# Substitutions in a nanobody against Plabr_0158

The starting design is a 120-residue nanobody modelled against helices and neighbouring strands of Plabr_0158, a UPF0102 protein from Planctomycetota. All structures and outcomes here are computed, and none has been checked by experiment.

Target: MAPRWLRWPFGLLRPESSTGARGEKHAARYLRRLGLKIIGRNVHNRFGELDIVACDRDSIIFVEVRTRSSTRRGTPAETIGPAKQRTLSRAALSYLKSHGLLDRPARFDVITIVWDESGQPADFKHIENAFSPGE

Starting design: QVQLQESGGGLVQAGGSLRLSCAASGSDFSSYDYGWYRQAPGKQRELVAHSGAFGDIKYADSVKGRFTISRDNAKNTVYLQMNSLKPEDTAVYYCNAAPVRIGPDDTDYWGQGTQVTVSS

Numbering is sequential along each chain, not by an antibody scheme. Substitutions always refer to the binder.

In the binder's CDR2, Phe54 lies along target residues 121–124, while His50 and Asp56 meet target Tyr30. In CDR3, Ile102 rests against target His26, Trp115 and Pro121, and Asp106 and Asp108 form salt bridges with target Arg29 and Arg33. Framework Tyr37 and Leu47 meet target Arg33 and Leu34. This is the initial working design.

## Round 1: p.Phe54Tyr+p.Arg101Tyr+p.Ile102Gly

The prediction for this variant is a large regression from the working design. No reliable pose emerges, so its contacts are unknown. Glycine removes the side chain that met target Trp115, but the tyrosines may also matter.

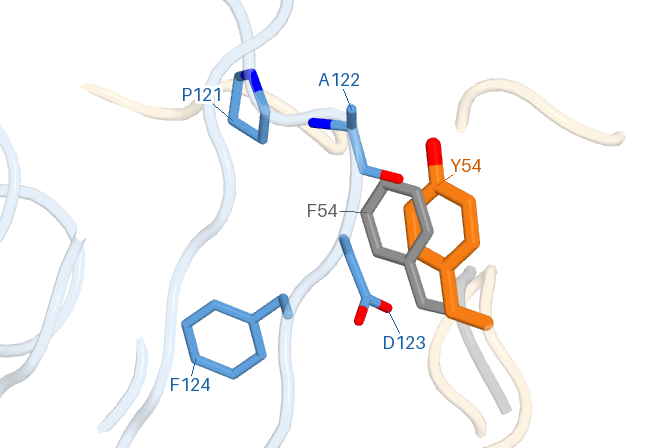
p.Phe54Tyr overlaid on the earlier pose beside target Pro121–Phe124, with the old side chain gray, the new orange and the target blue. Only one of the repeated predictions is pictured each time, with dashes for its possible hydrogen bonds; the text goes by what most predictions agree on, which may be fewer bonds.

## Round 2: p.Phe54Asp+p.Lys58Thr+p.Asp106Glu

By the model's reckoning, this variant is a much weaker binder, with no dependable placement. Aspartate puts charge where a ring packed, and threonine may not match the reach of CDR2 Lys58 to target His126 and Glu128.

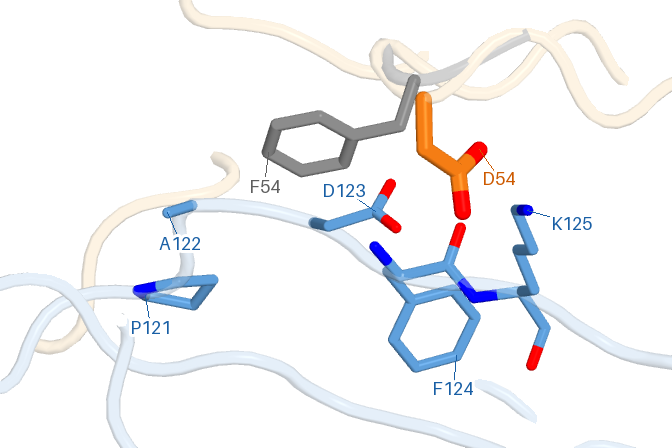
p.Phe54Asp overlaid on the earlier pose beside target Pro121–Lys125.

## Round 3: p.Asp56Phe+p.Pro99Trp+p.Arg101Asn

These substitutions are predicted to leave the binder far looser, and its position is unresolved. Phenylalanine cannot repeat Asp56's hydrogen bond to target Tyr30, and tryptophan may crowd CDR3, where proline only grazed target Arg33.

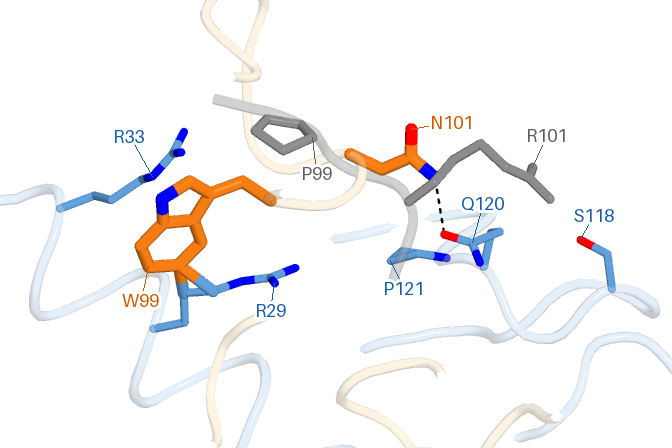
p.Arg101Asn and p.Pro99Trp near target Arg29, Arg33 and Gln120.

## Round 4: p.His50Glu+p.Phe54His+p.Asp56Pro

Edited this way, the binder is expected to hold the target far less strongly. No convincing pose remains. Two CDR2 packing residues become more polar, and proline may distort the loop.

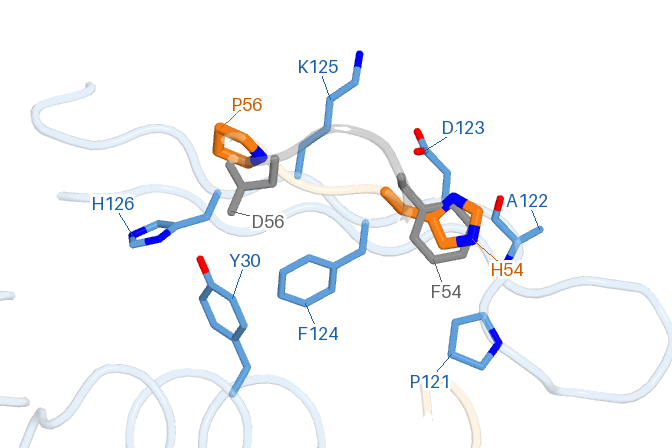
p.Phe54His and p.Asp56Pro overlaid on the earlier pose near target Tyr30 and Phe124.

## Round 5: p.Asp56Arg+p.Arg101Thr+p.Ile102Leu

This variant registers as a steep predicted decline, without a settled pose. The charge reverses beside target Tyr30, and both CDR3 residues touching target Gln120 change shape.

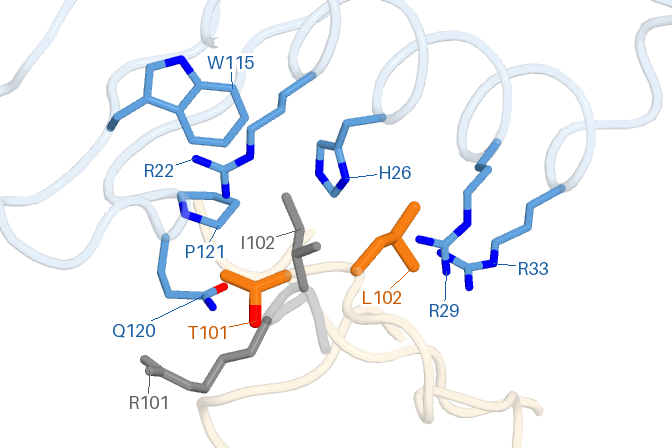
p.Ile102Leu and p.Arg101Thr overlaid on the earlier pose near target Trp115 and Gln120.

## Round 6: p.Arg101Leu+p.Asp106Asn+p.Asp108Ser

The model rates this variant much weaker and cannot place it confidently. Both acids that paired with target Arg29 and Arg33 become neutral, plausibly a costly change against a basic helix.

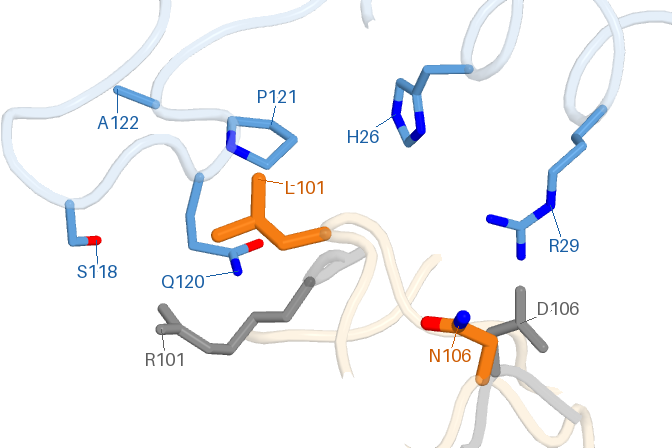
p.Arg101Leu and p.Asp106Asn overlaid on the earlier pose near target Arg29 and Gln120.

## Round 7: p.His50Leu+p.Phe54Met+p.Asp56Thr

Predicted binding is far looser with these substitutions. Met54 retains the packing on target residues 121–124. However, Leu50 loses target Leu34 and merely brushes Tyr30, and Thr56 lacks the hydrogen bond to that tyrosine. Weaker contact with the helix may explain the drop.

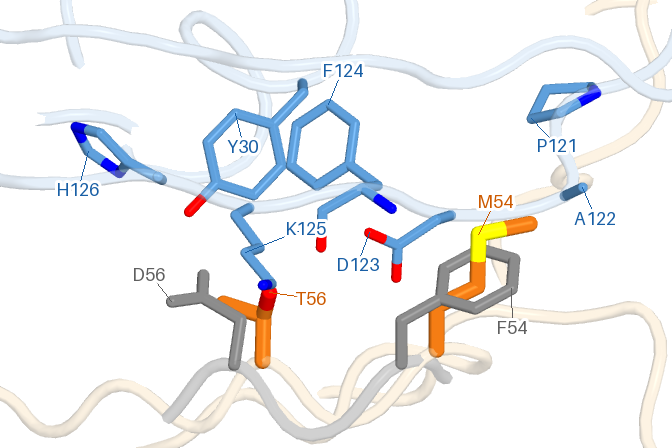
p.Phe54Met and p.Asp56Thr near target Tyr30 and Pro121–Phe124.

## Round 8: p.Phe54Tyr+p.Ala98Leu+p.Asp106Asn

With these changes, the binder is expected to bind less strongly. Tyr54 keeps its packing and adds a hydrogen bond to the backbone of target Pro121. In CDR3, Leu98 reaches target Arg29 as well as Arg33, and Asn96 gains a hydrogen bond to the latter.

Against this, Asn106 trades the salt bridge with target Arg29 for a hydrogen bond, and binder Val100 leaves target Pro121. These losses may outweigh the additions.

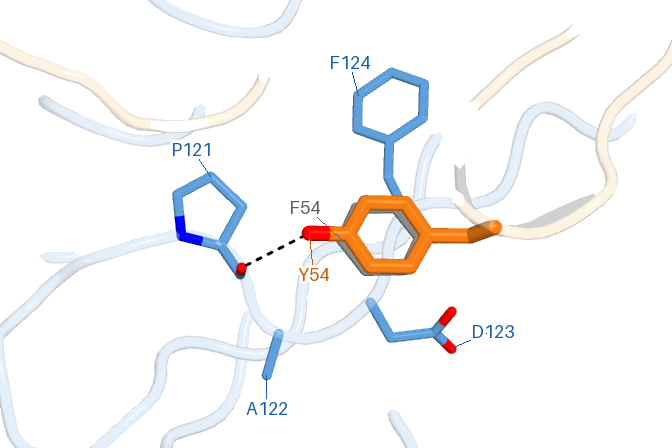
p.Phe54Tyr beside target Pro121–Phe124.

## Round 9: p.Phe54Tyr+p.Asp56Trp+p.Ile102Leu

The computed result is a major regression, with no trustworthy pose. Tyr54 was compatible with a pose in round 8, so suspicion leans toward the bulky tryptophan by target Tyr30 or the altered branching at binder position 102.

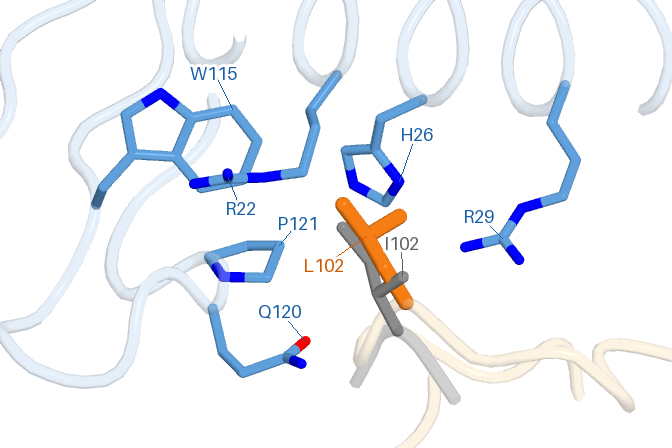
p.Ile102Leu near target His26, Trp115 and Pro121.

## Round 10: p.Phe54Lys+p.Arg101Ser+p.Ile102Tyr

By the model's estimate, this binder is much weaker, and its placement is uncertain. Lysine brings charge to a packing site, while tyrosine may fit poorly against target Trp115. The starting design remains the working design.

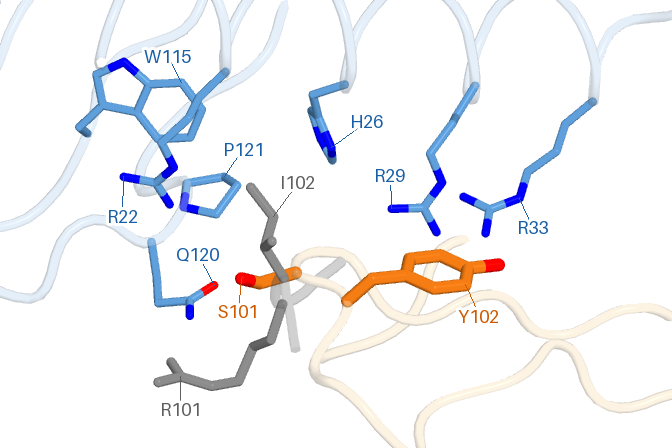
p.Ile102Tyr and p.Arg101Ser overlaid on the earlier pose near target Trp115 and Gln120.

## Round 11: p.Ser31Thr+p.Pro104Asp+p.Asp108Glu

This variant is predicted to bind more tightly and becomes the working design. The pose shifts. In CDR1, Thr31 packs on target Pro121, where serine had no steady contact. The longer Glu108 pairs with target Arg29 instead of Arg33, while Asp104, like the proline it replaces, has no stable partner.

Binder Ala53 also reaches target Pro121, and Phe54 extends to target His26 and Ile113. This broader packing may outweigh the lost hydrogen bonds from binder Tyr37 and Asp56 and His50's lost contact with target Leu34. No substitution can be credited alone.

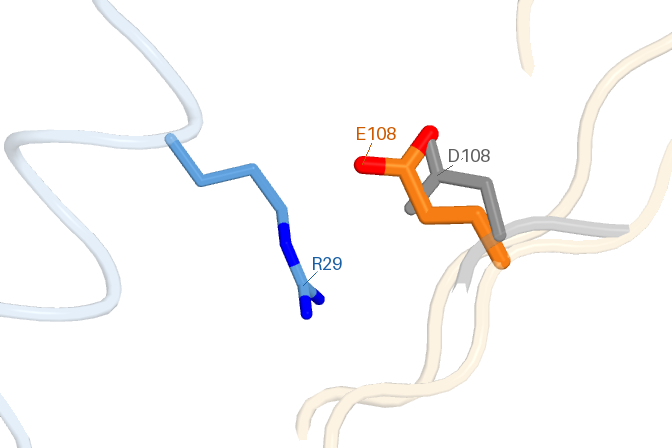
p.Asp108Glu beside target Arg29, with the old binder overlaid on the new pose.

## Round 12: p.Asp28Asn+p.Thr31Ile+p.Tyr34Pro

Given these CDR1 substitutions, the binder is expected to bind far less strongly than the working design. No clear pose results. Asp28 had no steady contact, but isoleucine adds bulk by target Pro121, and proline may disrupt the backbone through which Tyr34 hydrogen-bonded to target Arg33.

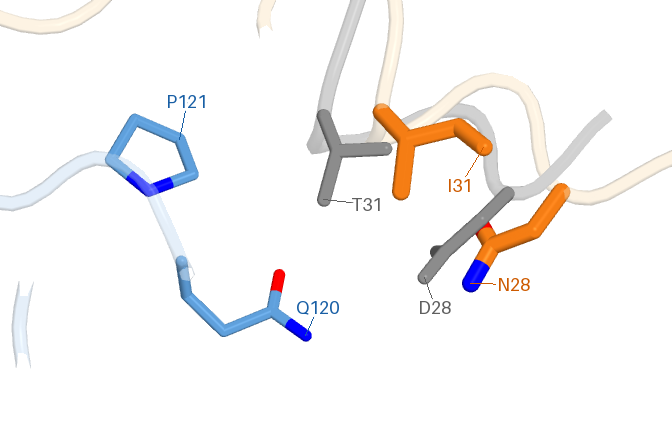
p.Thr31Ile and p.Asp28Asn overlaid on the earlier pose near target Gln120 and Pro121.

## Round 13: p.Ala98Val+p.Arg101Ile+p.Ile102Gly

This variant is a predicted improvement and is carried forward. Val98 and Ile101 preserve packing on target Arg29 and Gln120, respectively. Gly102 gives up isoleucine's contacts with target Arg22, Trp115 and Gly119, only skimming Arg29.

Binder Val100 now packs on target Trp115 in place of a backbone hydrogen bond, and Asp104 gains a backbone hydrogen bond to target Arg29. Binder Thr31 and Lys58 lose packing on target Pro121 and Tyr30, respectively. Glycine may let CDR3 resettle, though round 1 shows that it is no guarantee of a gain.

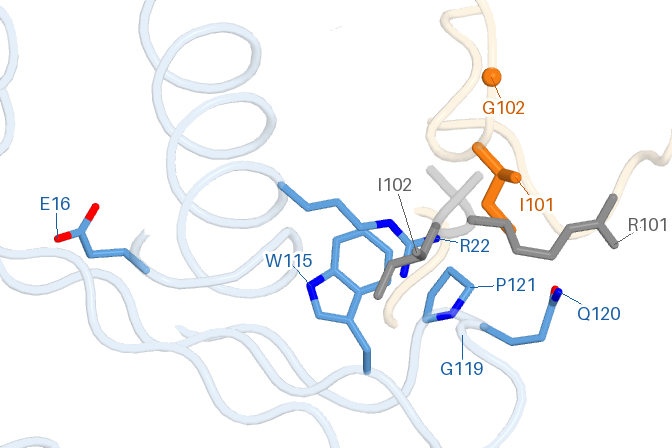
p.Arg101Ile and p.Ile102Gly near target Arg22, Trp115 and Gln120.

## Round 14: p.Phe54Asp+p.Asp56Phe+p.Val98Gln

The model judges this variant far weaker than the working design and finds no secure pose. Phe54 now spans target His26, Ile113, Trp115 and residues 121–124, a largely nonpolar surface that probably suits aspartate poorly. Packing residues beside target Phe124 and Arg29 also grow larger.

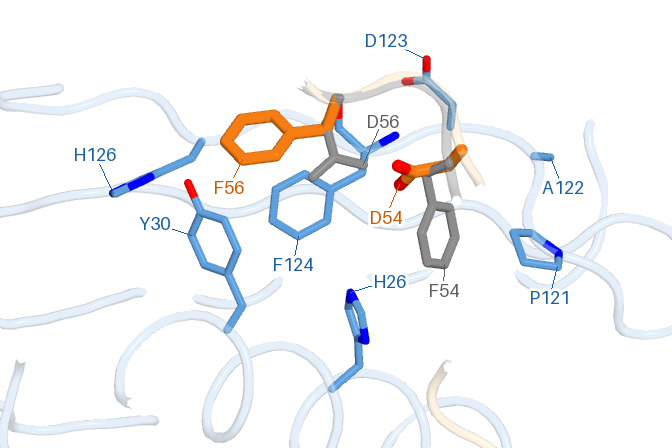
p.Phe54Asp and p.Asp56Phe overlaid on the earlier pose near target His26, Tyr30 and Phe124.

## Round 15: p.Asp56Trp+p.Val98Thr+p.Gly103Ala

Modelled binding is much looser for this variant, with no well-defined pose. Tryptophan may crowd target Phe124, threonine adds polarity against target Arg29, and alanine may stiffen CDR3 near target Lys25.

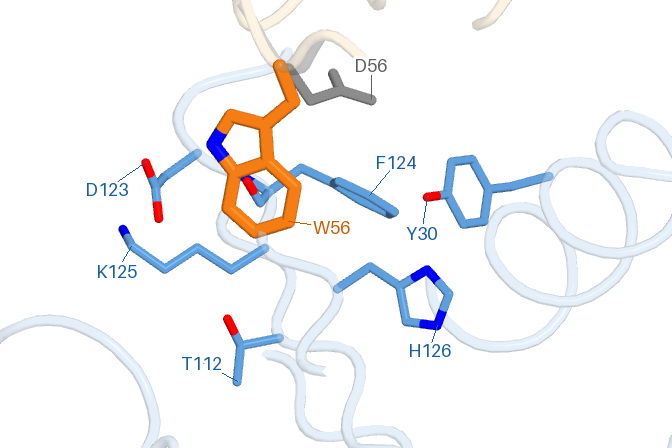
p.Asp56Trp overlaid on the earlier pose near target Tyr30 and Phe124.

## Round 16: p.Thr31Ser+p.Asp33Glu+p.Gly102Val

So edited, the binder is predicted to bind far less strongly, and its pose is in doubt. All three original residues touched the target only lightly, so contacts do not explain the result. Valine might restrict a loop shape that glycine allows.

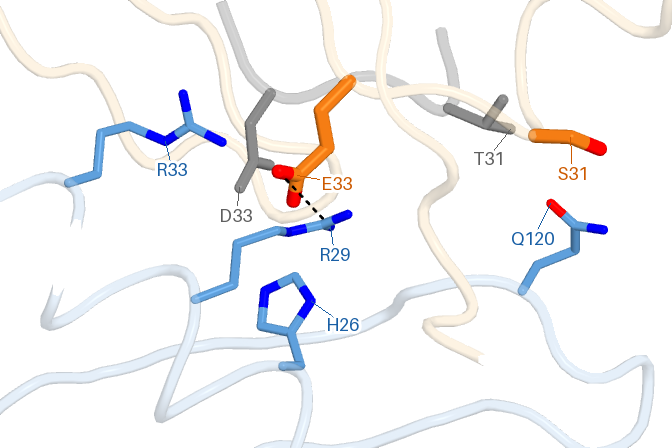
p.Asp33Glu and p.Thr31Ser near target His26, Arg33 and Gln120.

## What the predictions favor

The best design comes from round 13 and carries p.Ser31Thr+p.Ala98Val+p.Arg101Ile+p.Ile102Gly+p.Pro104Asp+p.Asp108Glu. Its predicted binding is far better than the start's, although the modelled interface is only moderately confident.

Final design: QVQLQESGGGLVQAGGSLRLSCAASGSDFSTYDYGWYRQAPGKQRELVAHSGAFGDIKYADSVKGRFTISRDNAKNTVYLQMNSLKPEDTAVYYCNAVPVIGGDDDTEYWGQGTQVTVSS

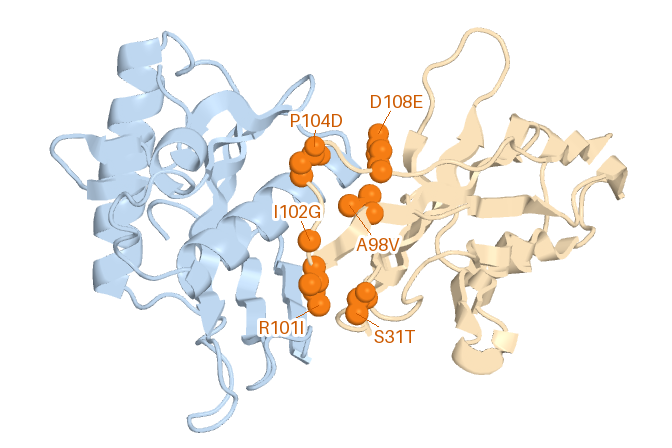
The final complex, with the target pale blue, the binder pale orange and side chains that differ from the start as orange spheres.

The predictions favor nonpolar cover for the target patch around His26, Ile113, Trp115 and Pro121. Binder Phe54 carries most of it, helped by Ala53 and Val100. Branched aliphatic residues at binder positions 98 and 101 pack on target Arg29 and Gln120, followed by a flexible glycine at 102.

The target's basic helix appears to suit acids and hydrogen-bond partners. Binder Asp105 pairs with target Lys25, the backbones of Pro99 and Asp104 engage target Arg29, and Tyr34, Tyr37, His50 and Asn96 hydrogen-bond to target Arg33. Nearby, binder Lys58 pairs with target Glu128.

The models argue against charge at binder position 54, bulky residues at 56, proline at 34 or 56, and neutralizing the CDR3 acids. Because every substitution came in a group, these cautions remain inferences.